Designing a minibinder against peptide deformylase

A cysteine that normally helps hold the catalytic metal marked the site on this target, bacterial peptide deformylase. Beside its cleft lay an acidic loop and a helix bearing an exposed tyrosine. All structures and effects described here were computed predictions, not measurements.

Target sequence: MILPVYTYNHPVLRQKATQISDMTDELRSFVENMFETMYNANGIGLAANQVGAGHAVTVIDIGDADEESSSDDGPLVLINPVIEAVSDEELEFEEGCLSLPDFRDIVVRPEAIQVRFFDRDMKEHVRQVEGLLARVMQHEIDHLNGIYFFERLSPIRRTLSQGRLKKIARGDVTTEYPLYSGE

Starting binder sequence: RRRRRRERRRRKLIRRIFEAIEELKETKNGKERRIIRARLLRVVRRLRRVDGNDDDDFLDLIF

Folding the sequences together gives this model.
């Protein structure tokens, strides 16, 4: 099922996600809907609060976006993810977000991270990741902490972004994927 | 040189289309098939953007 995407400035996007202790059949079905929603929207990641849920879960698939990645990095489910360490090296990268339609800007983040998470079978993993995958994980984990990527812009870029953000907040957006239209 | 990078990306996308089609042939579960189809359609949309006049659009990743 394709779920409606929540946009800035809906409060659900500011909520800190609740840890998952047990992978119920309902949560498994929700994860499946998250993947379908992400693919339909042409996204490479999606956090649960972007589709209206407070679960500490994100889905990621960069398989057709990364020219240099191994095809063995298939779709990922990250449950209760925590960044444990970051590299000193940082990179600039242009980011966009399904919850901020038509809003793109340059964000500085660590190039590599060490991340701890559980997979959909609730098995624990600790991985060192770098490049695009590390970038996407950091973006999605921010969502689970109620953080928008525009909060990481330089002071000048953040000031210049206010007009675009106001348009989104008042619903002055058009997308090819369903948006939440409620209150 | 941009042409070579564009052609490499195009070739990767075509490969992923064939992989998704093969996966659909081997998958019976209706929910799994729906997700594979959605992934396939994303790859097809990316390929169309690579073939279009605006090459930079396929680089506009949505996180």
């Amino acid at each position: 099922m394709i779920l409606p995407v929540y946009t800035y400035n809906h409060p659900v996007l500011r909520q800190k996600a609740t840890q998952i202790s047990d992978m119920t059949d309902e949560l498994r079905s929700f994860v499946e809907n998250m993947f379908e929603t992400m693919y339909n929207a042409n996204g490479i990641g999606l956090a649960a609060n972007q589709v209206g849920a407070g679960h500490a879960v994100t889905v990621i698939d960069i398989g057709d976006a990364d020219e240099e990645s191994s095809s063995d990095d298939g779709p990922l489910v990250l449950i209760n993810p925590v960044i444990e360490a970051v590299s000193d090296e940082e990179l600039e990268f242009e980011e966009g977000c399904l919850s901020l339609p038509d809003f793109r800007d340059i964000v500085v983040r660590p190039e590599a991270i060490q991340v701890r998470f559980f997979d959909r079978d609730m098995k624990e993993h600790v991985r060192q990741v770098e490049g695009l995958l590390a970038r996407v994980m950091q973006h999605e984990i921010d969502h689970l902490n109620g953080i928008y990527f525009f909060e990481r812009l330089s002071p000048i870029r953040r000031t210049l972004s206010q007009g675009r953000l106001k348009k989104i907040a008042r619903g002055d957006v058009t997308t090819e994927y369903p948006l939440y239209s409620g209150e | 040189r941009r042409r070579r990078r564009r052609e490499r990306r195009r070739r990767k996308l075509i490969r992923r289309i064939f992989e998704a089609i093969e996966e659909l042939k081997e998958t019976k579960n209706g929910k799994e098939r729906r997700i594979i189809r959605a992934r396939l359609l994303r790859v097809v949309r990316r390929l169309r953007r690579v073939d279009g006049n605006d090459d930079d659009d396929f680089l506009d990743l949505i996180f």

The 63-residue binder began with its first helix against the target's acidic loop, around Asp64 and Glu67. Its second helix crossed target Tyr39, and its tail entered the cleft beside target Cys97. Each variant combined several changes to the running best, so no change was tested alone.

The first variant carried K12R, L13F and A38R. Binder Lys12 had hydrogen-bonded to the backbone of target Asp66, Leu13 had grazed target Asp64, and Ala38 had rested on target Glu36 and Tyr39. Predicted affinity fell sharply, and the starting design was kept. Arg12 and Phe13 lay against the acidic loop, and Arg38 formed a salt bridge with target Glu36 but left the tyrosine. A long side chain at 38 may have disturbed the helix's seating.

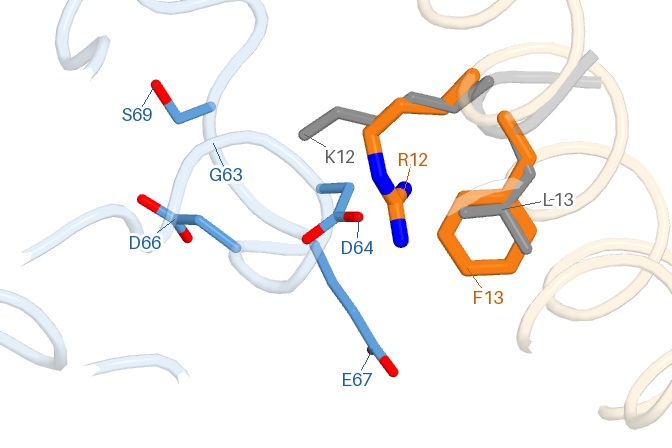
K12R and L13F are shown near target Asp64, Asp66 and Glu67, with old side chains gray, new ones orange and target residues blue. Throughout, dashed lines are the polar contacts of just the one model drawn; a bond that most other predictions lack is treated as absent in the text.

I35Y, R42Q and R45E altered the second helix. Binder Ile35 had touched target Glu32 and Tyr39, Arg42 had paired with target Asp61 and Asp64, and both Arg42 and Arg45 had hydrogen-bonded to the target's backbone. The calculation strongly disfavored this variant and could not place it reliably. Removing positive charge and adding negative charge probably suited the acidic surface poorly.

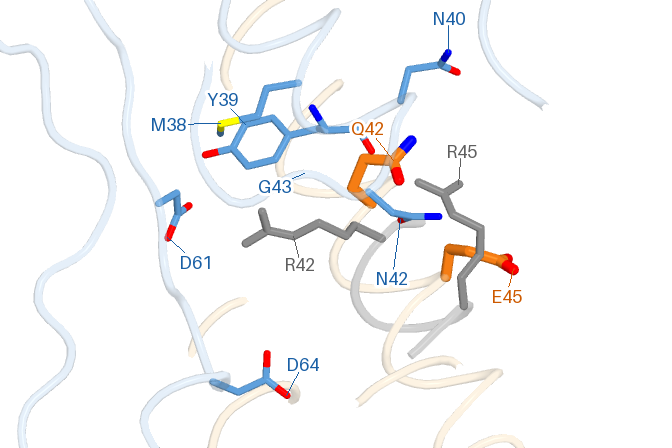
R42Q and R45E are shown with target Tyr39, Asn42, Asp61 and Asp64.

Next came K31Q, I35V and V43F. Binder Lys31 had formed a salt bridge with target Glu32, Ile35 had met that glutamate and target Tyr39, and Val43 had touched target Asp64. Predicted affinity rose, making this the running best. Gln31 hydrogen-bonded to target Ser29 and Asn33, Val35 added contact with target Phe35, and Phe43 lay on target Gly63. The amide's bonds and the smaller valine may have let the helices fit more closely.

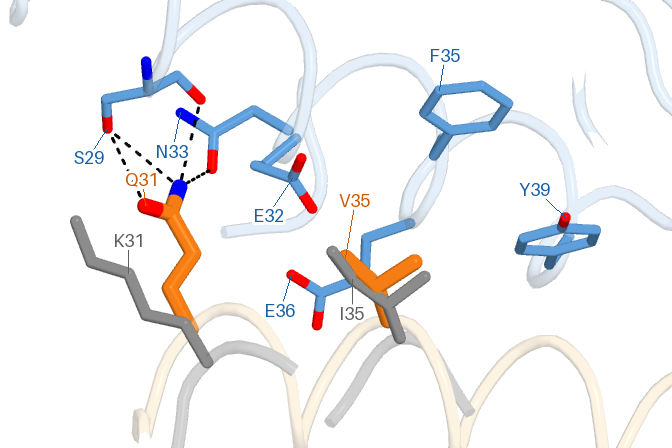
I35V and K31Q appear beside target Ser29, Glu32, Asn33, Phe35 and Tyr39.

L13E, A38Y and R39W replaced a leucine that touched target Asp64 and an alanine and arginine that lay against target Tyr39. The combination was predicted to impair binding severely. No dependable pose emerged, but glutamate may have been repelled by the acidic loop, and the new rings may have crowded the target's tyrosine.

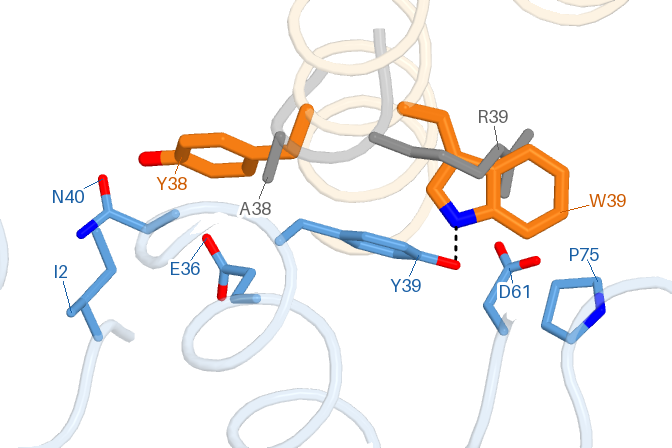
A38Y and R39W are drawn with target Glu36, Tyr39 and Pro75.

L13Y, V35I and I62A spanned the binder. Leu13 had touched target Asp64, Val35 target Glu32, Phe35 and Tyr39, and Ile62 target Cys97 and Leu98. Predicted affinity was lower. Tyr13 only brushed the loop, Ile35 lost target Phe35, and Ala62 lost target Cys97 while keeping its backbone hydrogen bond to target Ile44. Poorer packing at any of these positions could have been responsible.

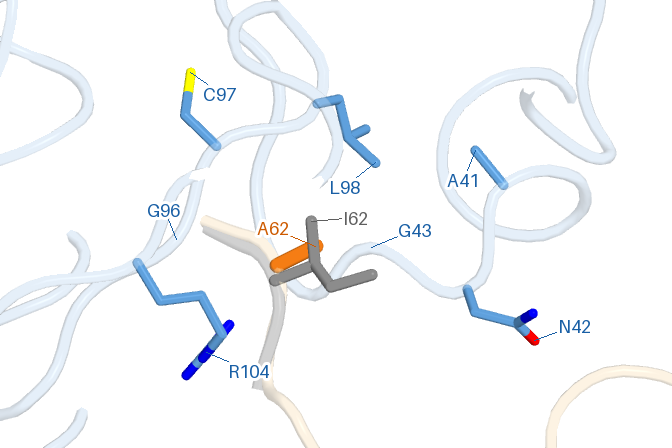
I62A is shown beside target Cys97 and Leu98.

Another variant combined R9Y, R46W and F63M. Both arginines had formed salt bridges with target Asp64, while binder Phe63 had occupied a pocket lined by target Ile44, Phe93, Glu95, Arg135, Val136 and His139. The changes were predicted to improve binding and were carried forward. Tyr9 hydrogen-bonded to the backbone of target Asp64, and Trp46 covered target Ile44 and Ala65. Met63 kept the pocket contacts and added a backbone hydrogen bond to target His139. Added packing, or methionine's flexibility, may have outweighed the lost charges, especially as binder Lys12 now paired with target Asp64.

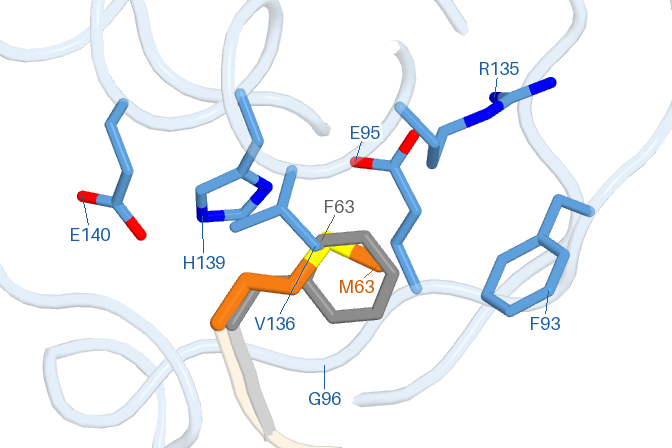
F63M appears among target Phe93, Glu95, Val136 and His139.

Y9K, A38F and R39K followed. Binder Tyr9 had lain along target Asp64 and Glu67, and Ala38 and Arg39 against target Tyr39. Predicted affinity fell. Lys9 kept the hydrogen bond to the loop but lost the ring's packing, Lys39 still touched the target's tyrosine, and Phe38 additionally reached target Ile2 and Asn40. The lost packing or the extra bulk at 38 may have cost more than those contacts supplied.

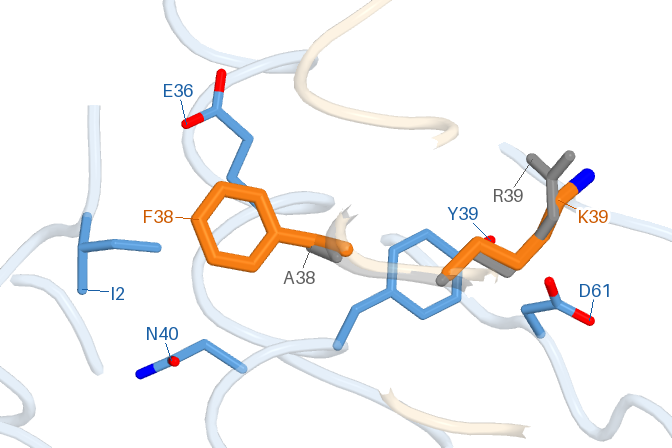
A38F and R39K are shown with target Ile2, Glu36, Tyr39 and Asn40.

K12N, R39F and D60F each removed a charge. Binder Lys12 had paired with target Asp64 and bonded to that loop's backbone, Arg39 had touched target Tyr39, and Asp60 had met target Arg104 near target Glu94. Predicted affinity was far lower, and the binder's placement became uncertain. One possible cause was that short, neutral asparagine could not grip the loop as lysine had.

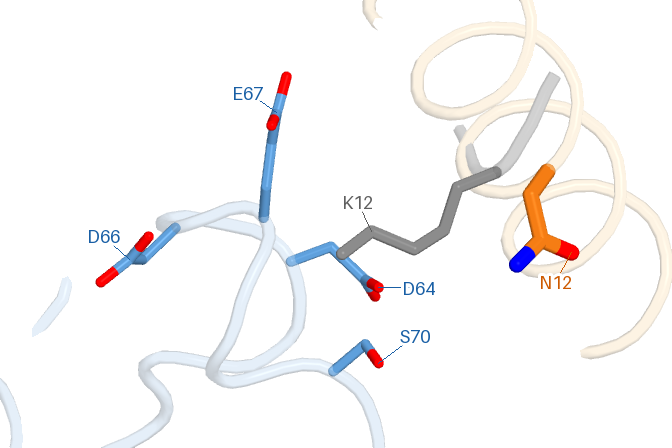
K12N is overlaid on the earlier design's pose beside target Asp64, Asp66 and Glu67.

R16L, F18R and W46T came together. Binder Arg16 had paired with target Asp64, Phe18 had made no consistent target contact, and Trp46 had covered target Ile44 and Ala65. The calculation favored this variant, which became the running best. Leu16 and Thr46 both touched target Asp64, the threonine adding a hydrogen bond, while Arg18 found no regular partner. Binder Tyr9 and Lys12 made new bonds to the loop's backbone, although Lys12 lost its salt bridge. Smaller side chains may have let the loop settle between the binder's helices.

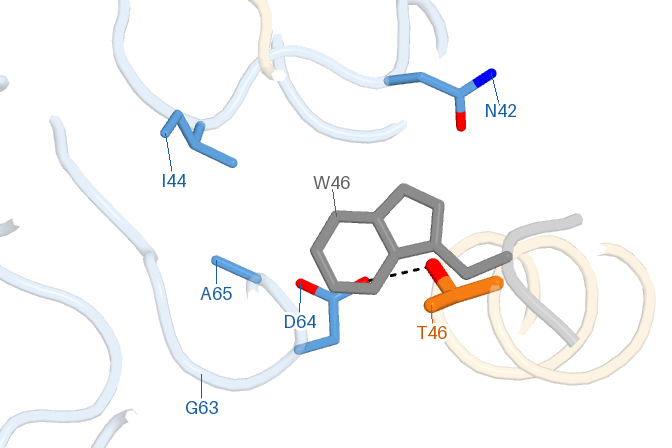
W46T is drawn with target Ile44, Asp64 and Ala65.

R39F, R42Q and M63D replaced the binder's arginines on target Tyr39 and its methionine in the pocket. Predicted affinity fell steeply, with no trustworthy pose to inspect. Burying a carboxylate among nonpolar side chains and beside target Glu95 was probably costly, and glutamine could not have reproduced the salt bridge of binder Arg42.

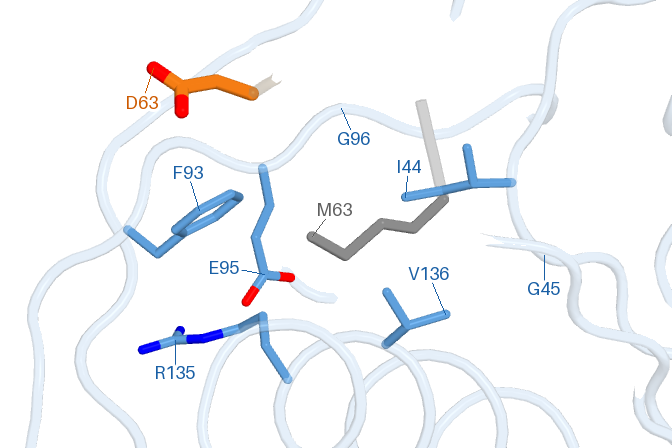
M63D is overlaid on the earlier design's pose among target Ile44, Phe93, Glu95 and Val136.

The next changes were R5S, V35R and R42N. Binder Arg5 had paired with target Glu67, Val35 had sat against the target's helix, and Arg42 had reached target Asp64 and the backbone of target Gly43 and Asp61. This set was heavily disfavored by the calculation. Arg35 gained a salt bridge to target Glu32 but approached the positive target Arg120. Ser5 scarcely reached the loop, and binder Asn42 touched only target Asn42, suggesting that the original arginines' length and charge had mattered.

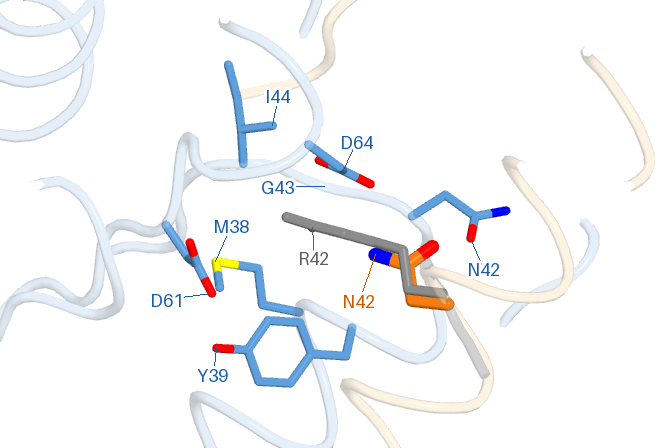
R42N appears with target Tyr39, Asn42, Gly43, Asp61 and Asp64.

R5Q, L16V and R39P changed binder residues that had contacted, respectively, target Glu67, target Asp64, and target Tyr39 and Pro75. They were predicted to impair binding greatly. The complex could not be modelled with confidence, but proline lacks the backbone hydrogen that a helix needs and may have distorted the second helix.

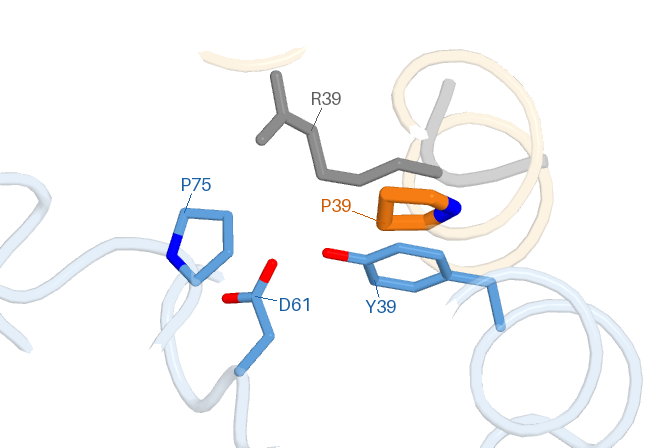
R39P is overlaid on the earlier design's pose near target Tyr39, Asp61 and Pro75.

R39M, F43I and R45E lay along that same helix. Binder Arg39 had touched target Tyr39 and Pro75, Phe43 had met target Asp64, and Arg45 had hydrogen-bonded to target Asn42 and the tyrosine's backbone. Predicted affinity was much lower, and no clear pose was found. As with the earlier variant containing R45E, the shift toward negative charge was a plausible cause.

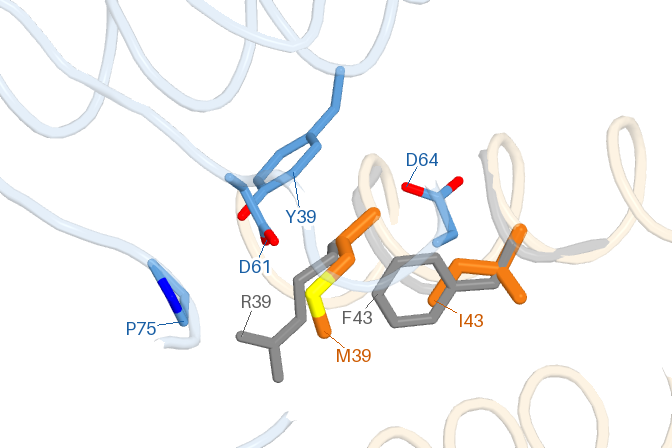
R39M and F43I are overlaid on the earlier design's pose with target Tyr39, Asp64 and Pro75.

R8K, L59V and I62W were tried next. Binder Arg8 had paired with target Glu67, Leu59 had skimmed target Ala65, and Ile62 had touched target Cys97 and Leu98. Predicted affinity was essentially unchanged, so the running best stood. Lys8 paired with target Glu68, Val59 made no lasting contact, and Trp62 extended to target Gly96 and Arg104. Binder Met63, however, lost target Phe93 and Arg135, so gains and losses may have cancelled.

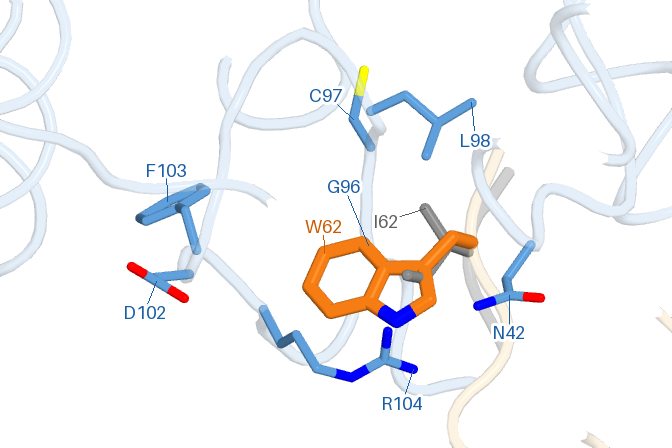
I62W is shown beside target Gly96, Cys97, Leu98 and Arg104.

R8Q, R42E and F43M affected contacts with the acidic loop, where binder Arg8 had paired with target Glu67, and Arg42 and Phe43 had met target Asp64. The calculation strongly disfavored the result and left its position unresolved. Glutamate at 42 would probably have been repelled by target Asp61 and Asp64.

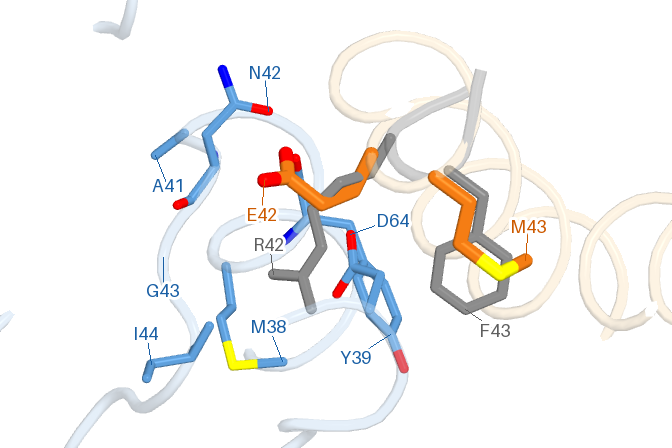
R42E and F43M are overlaid on the earlier design's pose near target Tyr39, Asn42 and Asp64.

Another variant carried E32Q, R45T and D60F. Binder Glu32 had grazed the target's own Glu32, Arg45 had bonded to target Tyr39 and Asn42, and Asp60 had leaned on target Arg104. Predicted affinity fell. Gln32 remained marginal, Thr45 lost regular contact, and Phe60 stayed on the target's arginine. Losing the bonds at 45, along with some pocket packing by binder Met63, may have outweighed any relief of repulsion from target Glu94.

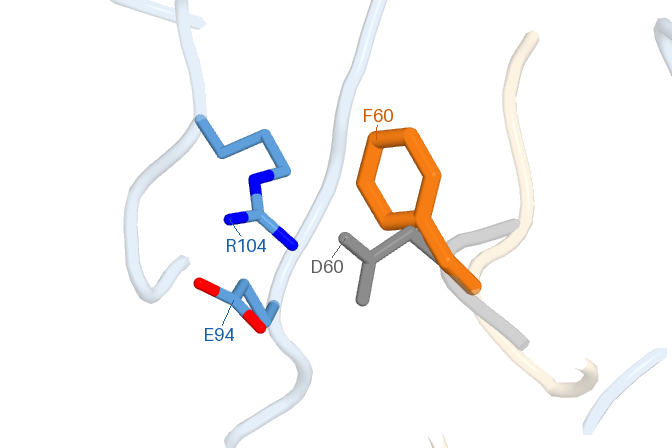
D60F appears with target Glu94 and Arg104.

R8A, V35A and R42H shortened binder side chains. Arg8 had paired with target Glu67, Val35 had nestled against target Glu32, Phe35 and Tyr39, and Arg42 had bonded to target Gly43, Asp61 and Asp64. Predicted affinity was far lower. Ala8 touched the loop without a salt bridge, and Ala35 hardly reached the target's helix. His42 lay on target Tyr39 and hydrogen-bonded to target Asn42, but apparently could not replace arginine's wider network.

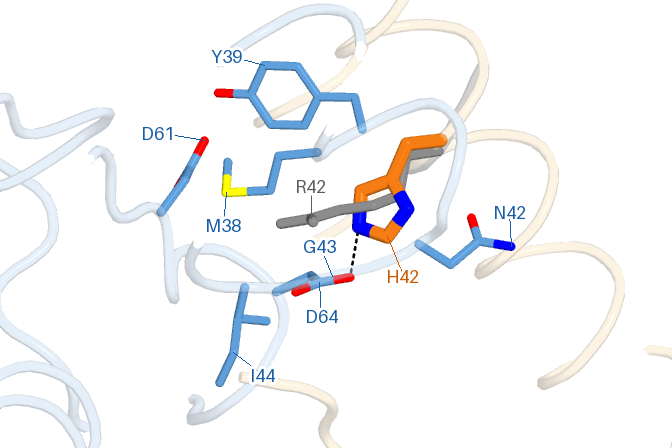
R42H is drawn with target Tyr39, Asn42, Gly43, Asp61 and Asp64.

The best design overall carried R9Y, R16L, F18R, K31Q, I35V, V43F, R46T and F63M. Its predicted affinity was far higher than that of the start, and its interface was modelled with confidence.

Final binder sequence: RRRRRRERYRRKLIRLIREAIEELKETKNGQERRVIRARLLRFVRTLRRVDGNDDDDFLDLIM

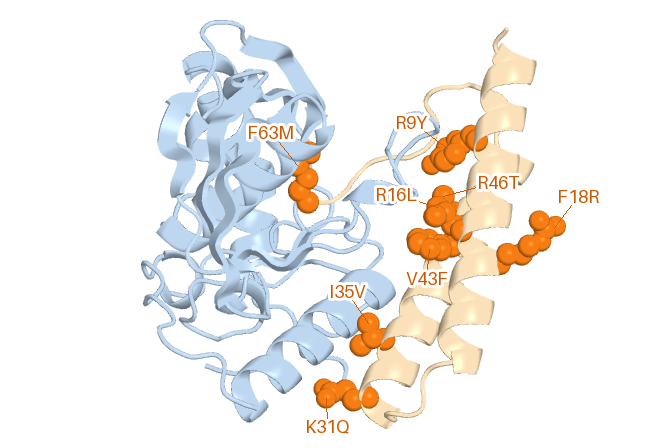
The whole final complex is shown with the target pale blue, the binder pale orange and side chains that differ from the start as orange spheres.

Although the grouped changes left individual contributions uncertain, the predictions favored a positive second helix across target Tyr39. Its center was binder Arg42, long enough to reach both the target's backbone and its acidic loop, supported by Arg39 and Arg45. Every variant replacing any of these was disfavored. Nearby, the preferred binder had a hydrogen-bonding glutamine at 31, a compact valine at 35 and a small alanine at 38.

Against the acidic loop, the predictions favored a mixture: positive side chains at binder positions 5, 8 and 12, with packing or hydrogen bonds from Tyr9, Leu16, Phe43 and Thr46. In the cleft, they favored a backbone-bonded, hydrophobic tail, with leucine at 61, isoleucine or tryptophan at 62 and methionine at 63. They argued against acidic residues at binder positions 13, 42, 45 and 63, bulk at 38, and proline within the second helix.